Student: The target is a phospholipase from Actinomycetes, with the sequence: MTEHHHHYGTSEPGSVILELGEGIGALVLDAPPDLAGQEIEISPSEGGPRTHSMVRERHTGVRTVYAAVYPVLAAGDYVVWRQDGSQAGQVTIRGGQASRFRWPEVTPAGLA

The starting nanobody, numbered sequentially along its chain, is: EVQLVESGGGLVQAGGSLRLSCVASGITIDDRSLAWYRQPPGNERDWVATINKYGPNYADSVKGRFTVSRDNAKNTLYLQMNSLEPEDTATYYCWDRSNDIWGQGTLVTVSS

Computed backbone of the complex, before any changes:
Amino acid sequence: MTEHHHHYGTSEPGSVILELGEGIGALVLDAPPDLAGQEIEISPSEGGPRTHSMVRERHTGVRTVYAAVYPVLAAGDYVVWRQDGSQAGQVTIRGGQASRFRWPEVTPAGLA
Amino acid sequence: EVQLVESGGGLVQAGGSLRLSCVASGITIDDRSLAWYRQPPGNERDWVATINKYGPNYADSVKGRFTVSRDNAKNTLYLQMNSLEPEDTATYYCWDRSNDIWGQGTLVTVSS
């Protein structure tokens, strides 16, 4: 429980009521490159409002990756939504951590 | 049956322009997420551009030089490539995310 919200720098202006760590985590959603520029919605599994983050091209020094980052999320289980309203999957957010979700391969269970 | 057929590739000198076409059959392209990828010789397939209902998005390497568009009446996706450079040499593919269908590709060779 050490790494927290450092993806977006120190954005704690003024008194922080919420400390990343106590019931607050983050999500890094890894996406295929064709989703760059799209807002990806997630919402609590038990219900609640959706939130969004945009998939952005990111350079890690050695390669290019595509990810959406949700820097402050209440701990709990979340549904990740596709643009057509179907579920892309689920992820658990743990306090004090950056959880990861990898966008599923585009090929469905087409087995033939 | 869903098919994508690319055309418009060829040999062009650096600084030149080409327009690639991708004709779809078996689907309508309206509001679909469609993408252009390219595979340089001896390299992996790289994302170039996507168009979906939210508009176009481009890889950093082609922004300002390439434009993706579609003509729904002709069921055709276009890639206008301007200010071509030798590193743009590749086989260009169109791709339909929903069906995970690729075209066969069209070769673009940019000579100095």

Every structure and outcome here is a computed prediction, not an assay measurement.

What would you expect serine 33 to asparagine, plus asparagine 57 to tyrosine, to do to binding? Ser33 in CDR1 grazes target Asp34 and Gln38; Asn57 in CDR2 rests against target Ala36 and hydrogen-bonds to its backbone.

Tutor: Probably weaken it greatly; no reliable pose is predicted. Tyrosine may be too bulky to keep that backbone bond, but this step cannot separate the substitutions.

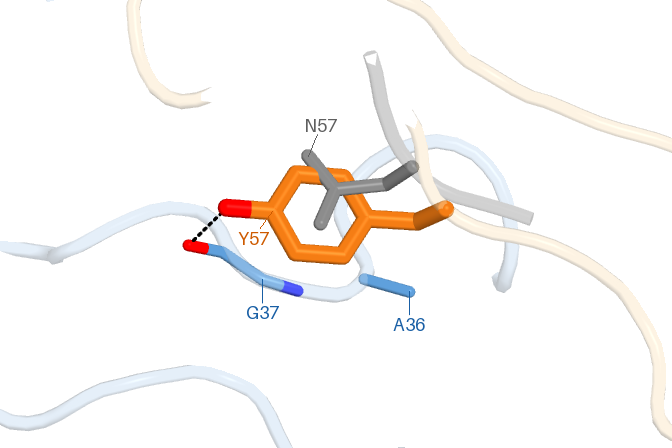
Asparagine 57 to tyrosine beside target Ala36 and Gly37, with the old side chain gray, the new orange and the target blue. Here and below, any dashes link polar atoms that lie close in one sampled model; the text counts only contacts that most of the models share.

Student: Is asparagine 57 to histidine, with arginine 97 to tyrosine, a gain or a loss? Asn57 bonds to target Ala36; Arg97 in CDR3 salt-bridges to target Asp34 and touches Leu35.

Tutor: Seemingly a large loss, with no dependable complex predicted. Tyrosine lacks the charge for that bridge, though either substitution could be responsible.

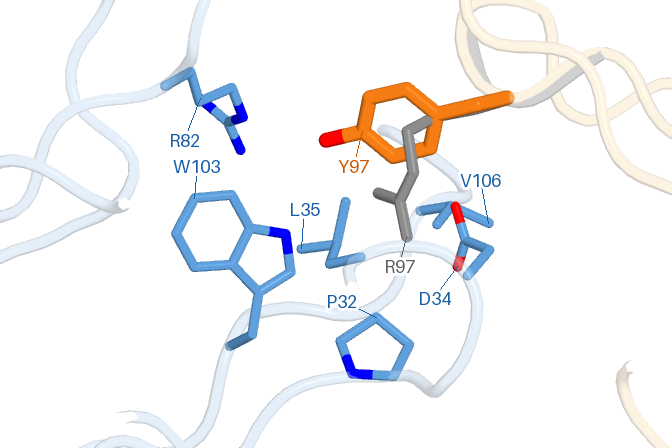
Arginine 97 to tyrosine, overlaid on the baseline pose near target Pro32, Asp34 and Leu35.

Student: Predict the consequence of tyrosine 54 to asparagine and serine 98 to leucine. Tyr54 in CDR2 touches and hydrogen-bonds to target Gln83; Ser98 in CDR3 has no lasting contact.

Tutor: Predicted engagement hardly changes, so neither is kept. Asn54 bonds to target Gly37's backbone and the pose shifts. Binder Tyr37 trades target Pro33 for Asp34, and binder Lys63 replaces Asp60 against target Glu57. These exchanges may cancel.

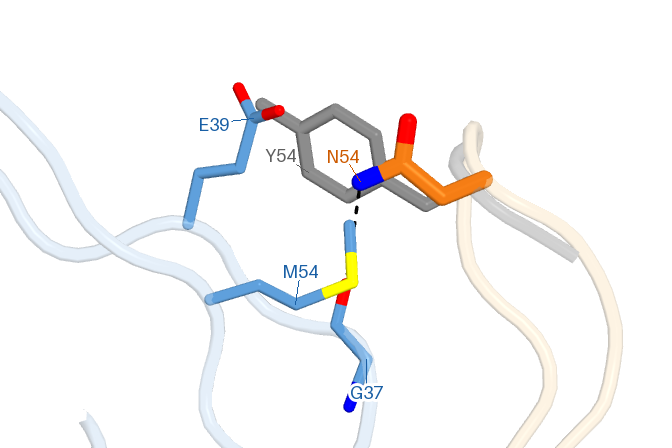
Tyrosine 54 to asparagine near target Gly37, Glu39 and Met54, with the old binder overlaid on the new pose.

Student: What should aspartate 30 to glycine and asparagine 57 to glycine do? Asp30 in CDR1 has no steady partner, while Asn57 holds target Ala36.

Tutor: Probably weaken binding sharply, as the prediction settles on no clear pose. Glycine removes the side chain that bonds to Ala36, and might also loosen either loop.

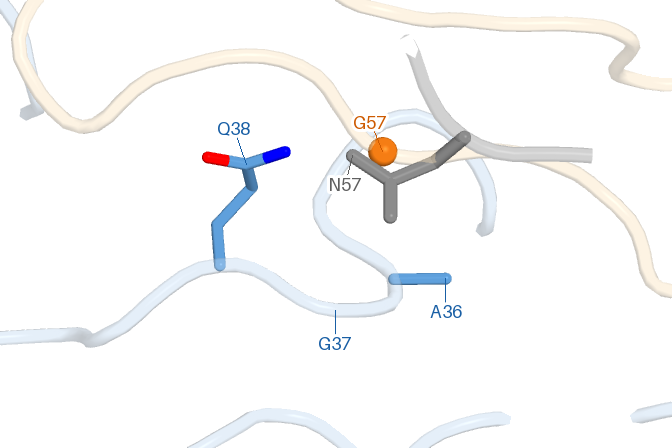
Asparagine 57 to glycine beside target Ala36, Gly37 and Gln38.

Student: Gain or loss for tryptophan 95 to isoleucine with arginine 97 to phenylalanine? Trp95 in CDR3 lies against target Asp34 and Val106; Arg97 pairs with the same aspartate.

Tutor: A large predicted loss, without a trustworthy pose. Removing both a broad ring and a positive charge may leave target Asp34 poorly supported.

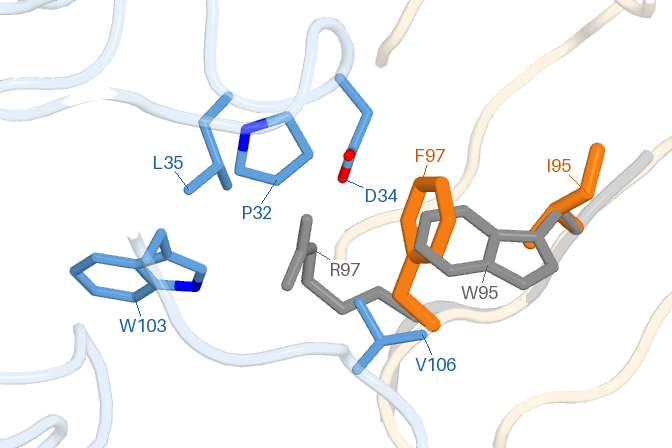
Tryptophan 95 to isoleucine and arginine 97 to phenylalanine, overlaid on the baseline pose near target Asp34, Leu35 and Val106.

Student: What follows from tyrosine 54 to serine with arginine 97 to phenylalanine? The old residues contact target Gln83 and Asp34, respectively.

Tutor: Much weaker predicted engagement, and no convincing pose. Every variant lacking Arg97 so far fares badly, suggesting its salt bridge matters, although none changes it alone.

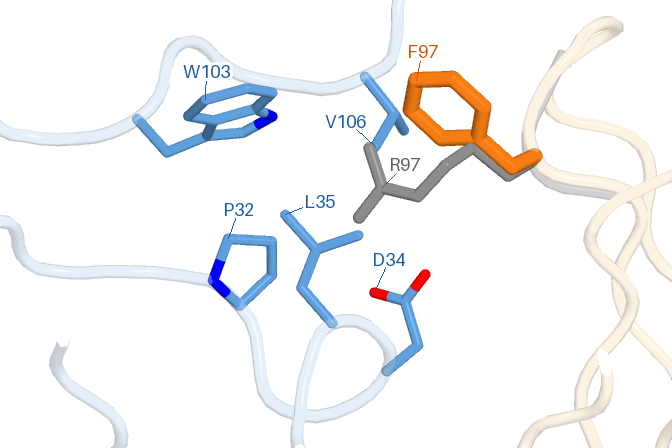
Arginine 97 to phenylalanine, overlaid on the baseline pose near target Pro32, Asp34 and Leu35.

Student: What do you expect from threonine 50 to aspartate and aspartate 100 to glutamate? Thr50 in CDR2 bonds to target Asp34's backbone; Asp100 in CDR3 touches target Val106 and Thr107.

Tutor: I expect far weaker binding; the binder's placement becomes uncertain. A negative charge beside target Asp34 plausibly repels it, though Glu100 may contribute.

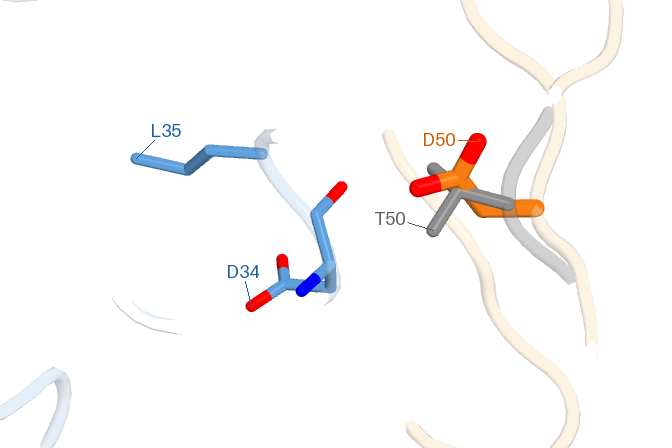
Threonine 50 to aspartate, overlaid on the baseline pose beside target Asp34 and Leu35.

Student: Is asparagine 57 to tyrosine alone, replacing the partner of target Ala36, a gain or a loss?

Tutor: Seemingly a large loss, again with no reliable pose predicted. This substitution suffices to explain the first step. The site probably needs a compact side chain that can bond to backbone.

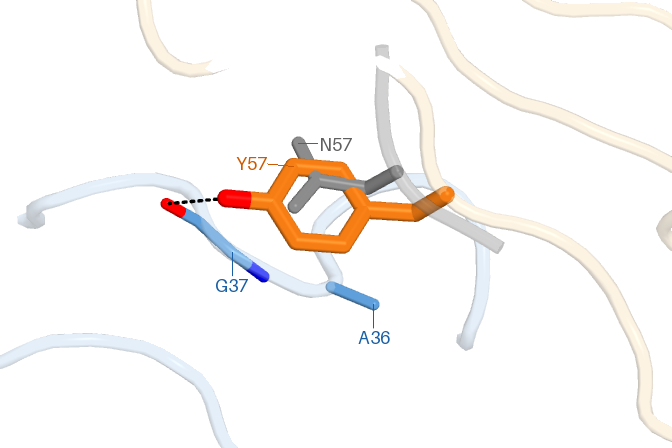
Asparagine 57 to tyrosine beside target Ala36 and Gly37.

Student: Predict the effect of tyrosine 54 to histidine and asparagine 57 to aspartate, at the contacts with target Gln83 and Ala36.

Tutor: Probably much weaker engagement; no clear complex is predicted. Aspartate matches asparagine's size but is charged and lacks its hydrogen-bond donor, so size alone may not suffice. His54's share is unknown.

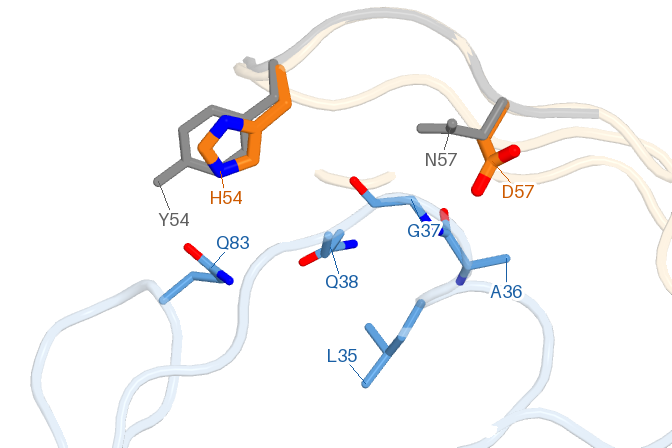
Tyrosine 54 to histidine and asparagine 57 to aspartate, overlaid on the baseline pose near target Ala36, Gly37 and Gln83.

Student: What would aspartate 100 to serine do, where Asp100 meets target Val106 and Thr107?

Tutor: Probably nothing to predicted binding, so the starting design remains the baseline. Ser100 only brushes Val106. Binder Tyr37 and Arg97 gain contacts with target Asp34 and Pro32, while Tyr54 eases off target Gln83. Asp100 seems dispensable.

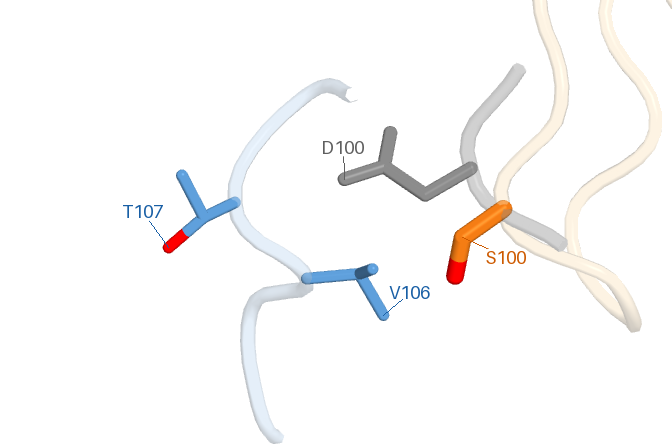
Aspartate 100 to serine beside target Val106 and Thr107.

Student: Is serine 33 to asparagine with serine 98 to leucine a gain or a loss? Ser33 skims target Asp34 and Gln38; Ser98 holds nothing steadily.

Tutor: A predicted gain, and the new baseline. Asn33 hydrogen-bonds to target Gln38 and the Asp34 backbone, while Leu98 leans on target Asp84. The pose shifts, with binder Tyr37, Asn52 and Tyr54 bonding to target Asp34, Gly37 and Glu39, respectively. Longer side chains may bridge gaps the serines leave, but this step credits neither individually.

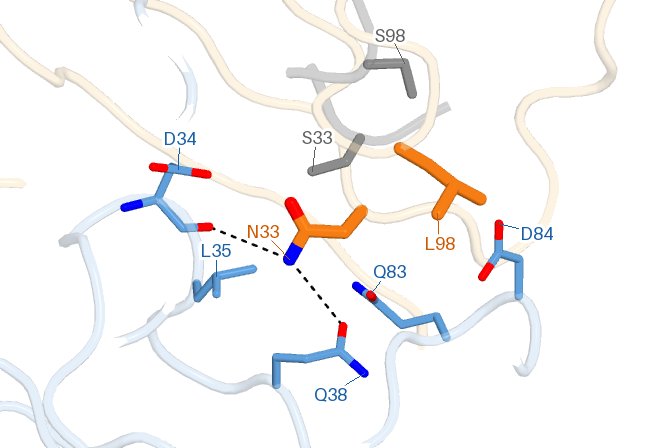
Serine 33 to asparagine and serine 98 to leucine near target Asp34, Gln38 and Asp84.

Student: Predict the consequence of tyrosine 54 to asparagine on this baseline. Tyr54 now bonds to target Glu39 and touches target Met54.

Tutor: Stronger predicted engagement, so it is carried forward. Asn54 keeps the Met54 contact and bonds to target Gly37's backbone. Binder Asn52 moves its bond to target Ala36's backbone, and binder Lys53 salt-bridges to Glu39, perhaps because the ring is gone. This substitution was part of a neutral pair earlier, so context seems to matter.

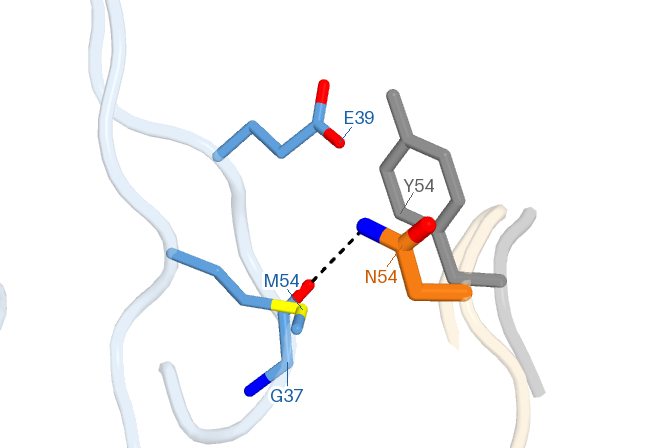
Tyrosine 54 to asparagine beside target Gly37, Glu39 and Met54.

Student: What should arginine 32 to tyrosine and asparagine 52 to serine do? Arg32 in CDR1 grazes target Gln83; Asn52 in CDR2 bonds to target Ala36 and lies against Gly37.

Tutor: They are predicted to weaken binding greatly. Tyr32 still grazes Gln83, but Ser52 only skims target Gly37 and Gln38. Binder Asn33 swaps target Asp34 for Gln38, and Lys53 loses its bridge. Serine may be too short to anchor the loop, though Tyr32 cannot be cleared.

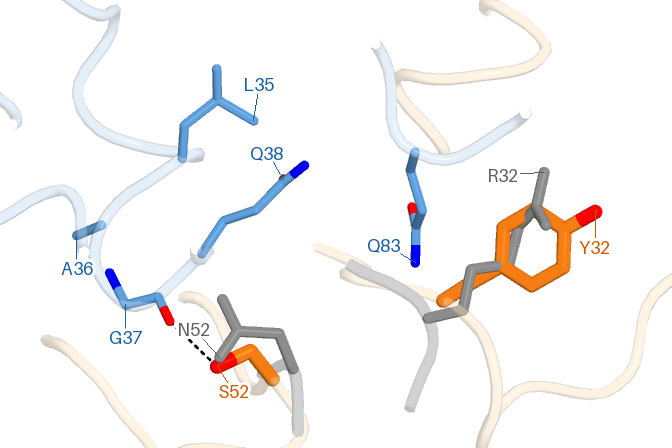
Arginine 32 to tyrosine and asparagine 52 to serine near target Ala36, Gly37 and Gln83.

Student: Gain or loss for asparagine 33 to arginine? Asn33 bonds to target Asp34's backbone.

Tutor: A predicted loss. Arg33 bonds to target Gln38 instead, and the pose shifts. Binder Asp60 regains target Glu57, but Tyr37 and Asn52 lose their bonds to target Asp34 and Ala36. Arginine is probably too long here.

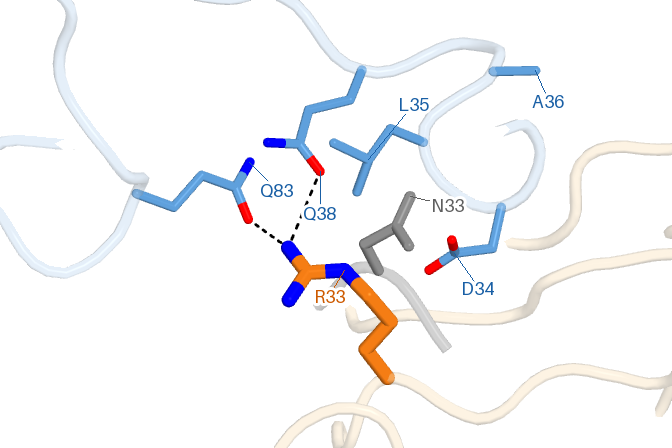
Asparagine 33 to arginine near target Asp34, Ala36 and Gln38.

Student: What follows from asparagine 99 to arginine and aspartate 100 to leucine, both in CDR3? Asn99 has no stable contact; Asp100 touches target Val106.

Tutor: Stronger predicted engagement, and both join the baseline. Arg99 finds no steady partner, Leu100 rests on Val106, and binder Trp95 gains a hydrogen bond to target Asp34. Leucine plausibly suits nonpolar valine better, but the pair also makes the binder more positive, and the contacts cannot settle the cause.

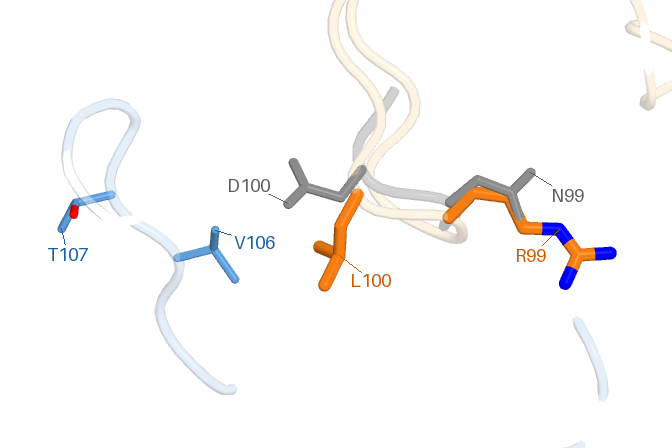
Asparagine 99 to arginine and aspartate 100 to leucine near target Val106 and Thr107.

Student: What would you expect from asparagine 33 to serine? Asn33 bonds to target Asp34's backbone and touches Leu35.

Tutor: I expect weaker binding, so Asn33 stays. Ser33 merely brushes target Asp34, Gln38 and Gln83, and binder Asn52 loses contact with target Gly37. With serine apparently too short and arginine too long, asparagine seems to have the reach this backbone needs.

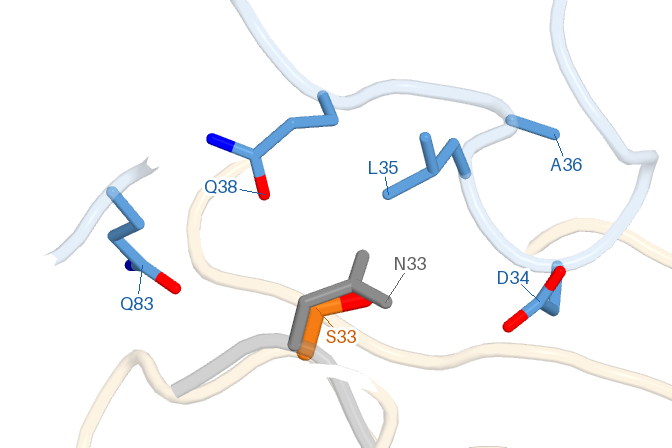
Asparagine 33 to serine near target Asp34, Leu35 and Gln38.

Student: Which design is best overall?

Tutor: The one carrying Asn33, Asn54, Leu98, Arg99 and Leu100. It is predicted to bind far better than the start, with a confidently modelled interface: EVQLVESGGGLVQAGGSLRLSCVASGITIDDRNLAWYRQPPGNERDWVATINKNGPNYADSVKGRFTVSRDNAKNTLYLQMNSLEPEDTATYYCWDRLRLIWGQGTLVTVSS

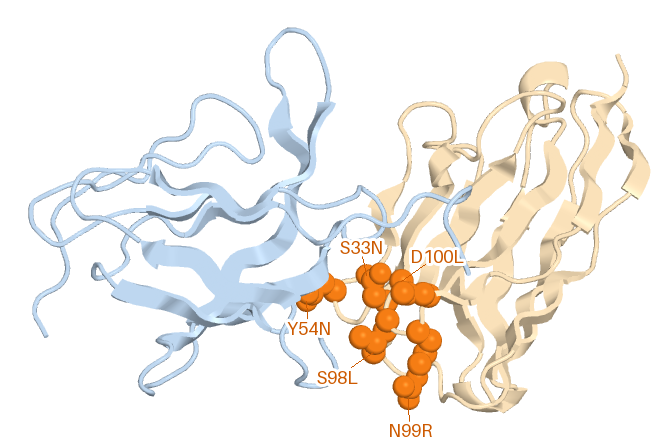
The whole final complex, target pale blue and binder pale orange, with side chains that differ from the start as orange spheres.

Student: What does this target want from a binder?

Tutor: The predictions favor surrounding target Asp34 with a positive charge from binder Arg97 and hydrogen bonds from the aromatic Tyr37 and Trp95. They also favor compact polar side chains along the target backbone: binder Asn33 and Thr50 at Asp34, Asn52 and Asn57 at Ala36, and Asn54 at Gly37.

Around that core, binder Trp47 covers target Pro33 and Tyr66, Leu98 lies along target Arg82 to Asp84, and Leu100 meets target Val106. Binder Lys53 and Lys63 pair with target Glu39 and Glu57. Several of these roles rest on modelled contacts alone.

The clearest things to avoid are tyrosine at binder position 57 and serine or arginine at 33. Paired substitutions also argue, less directly, against other replacements for Asn57, an acid at 50, a shorter side chain at 52, and an uncharged ring in place of Arg97.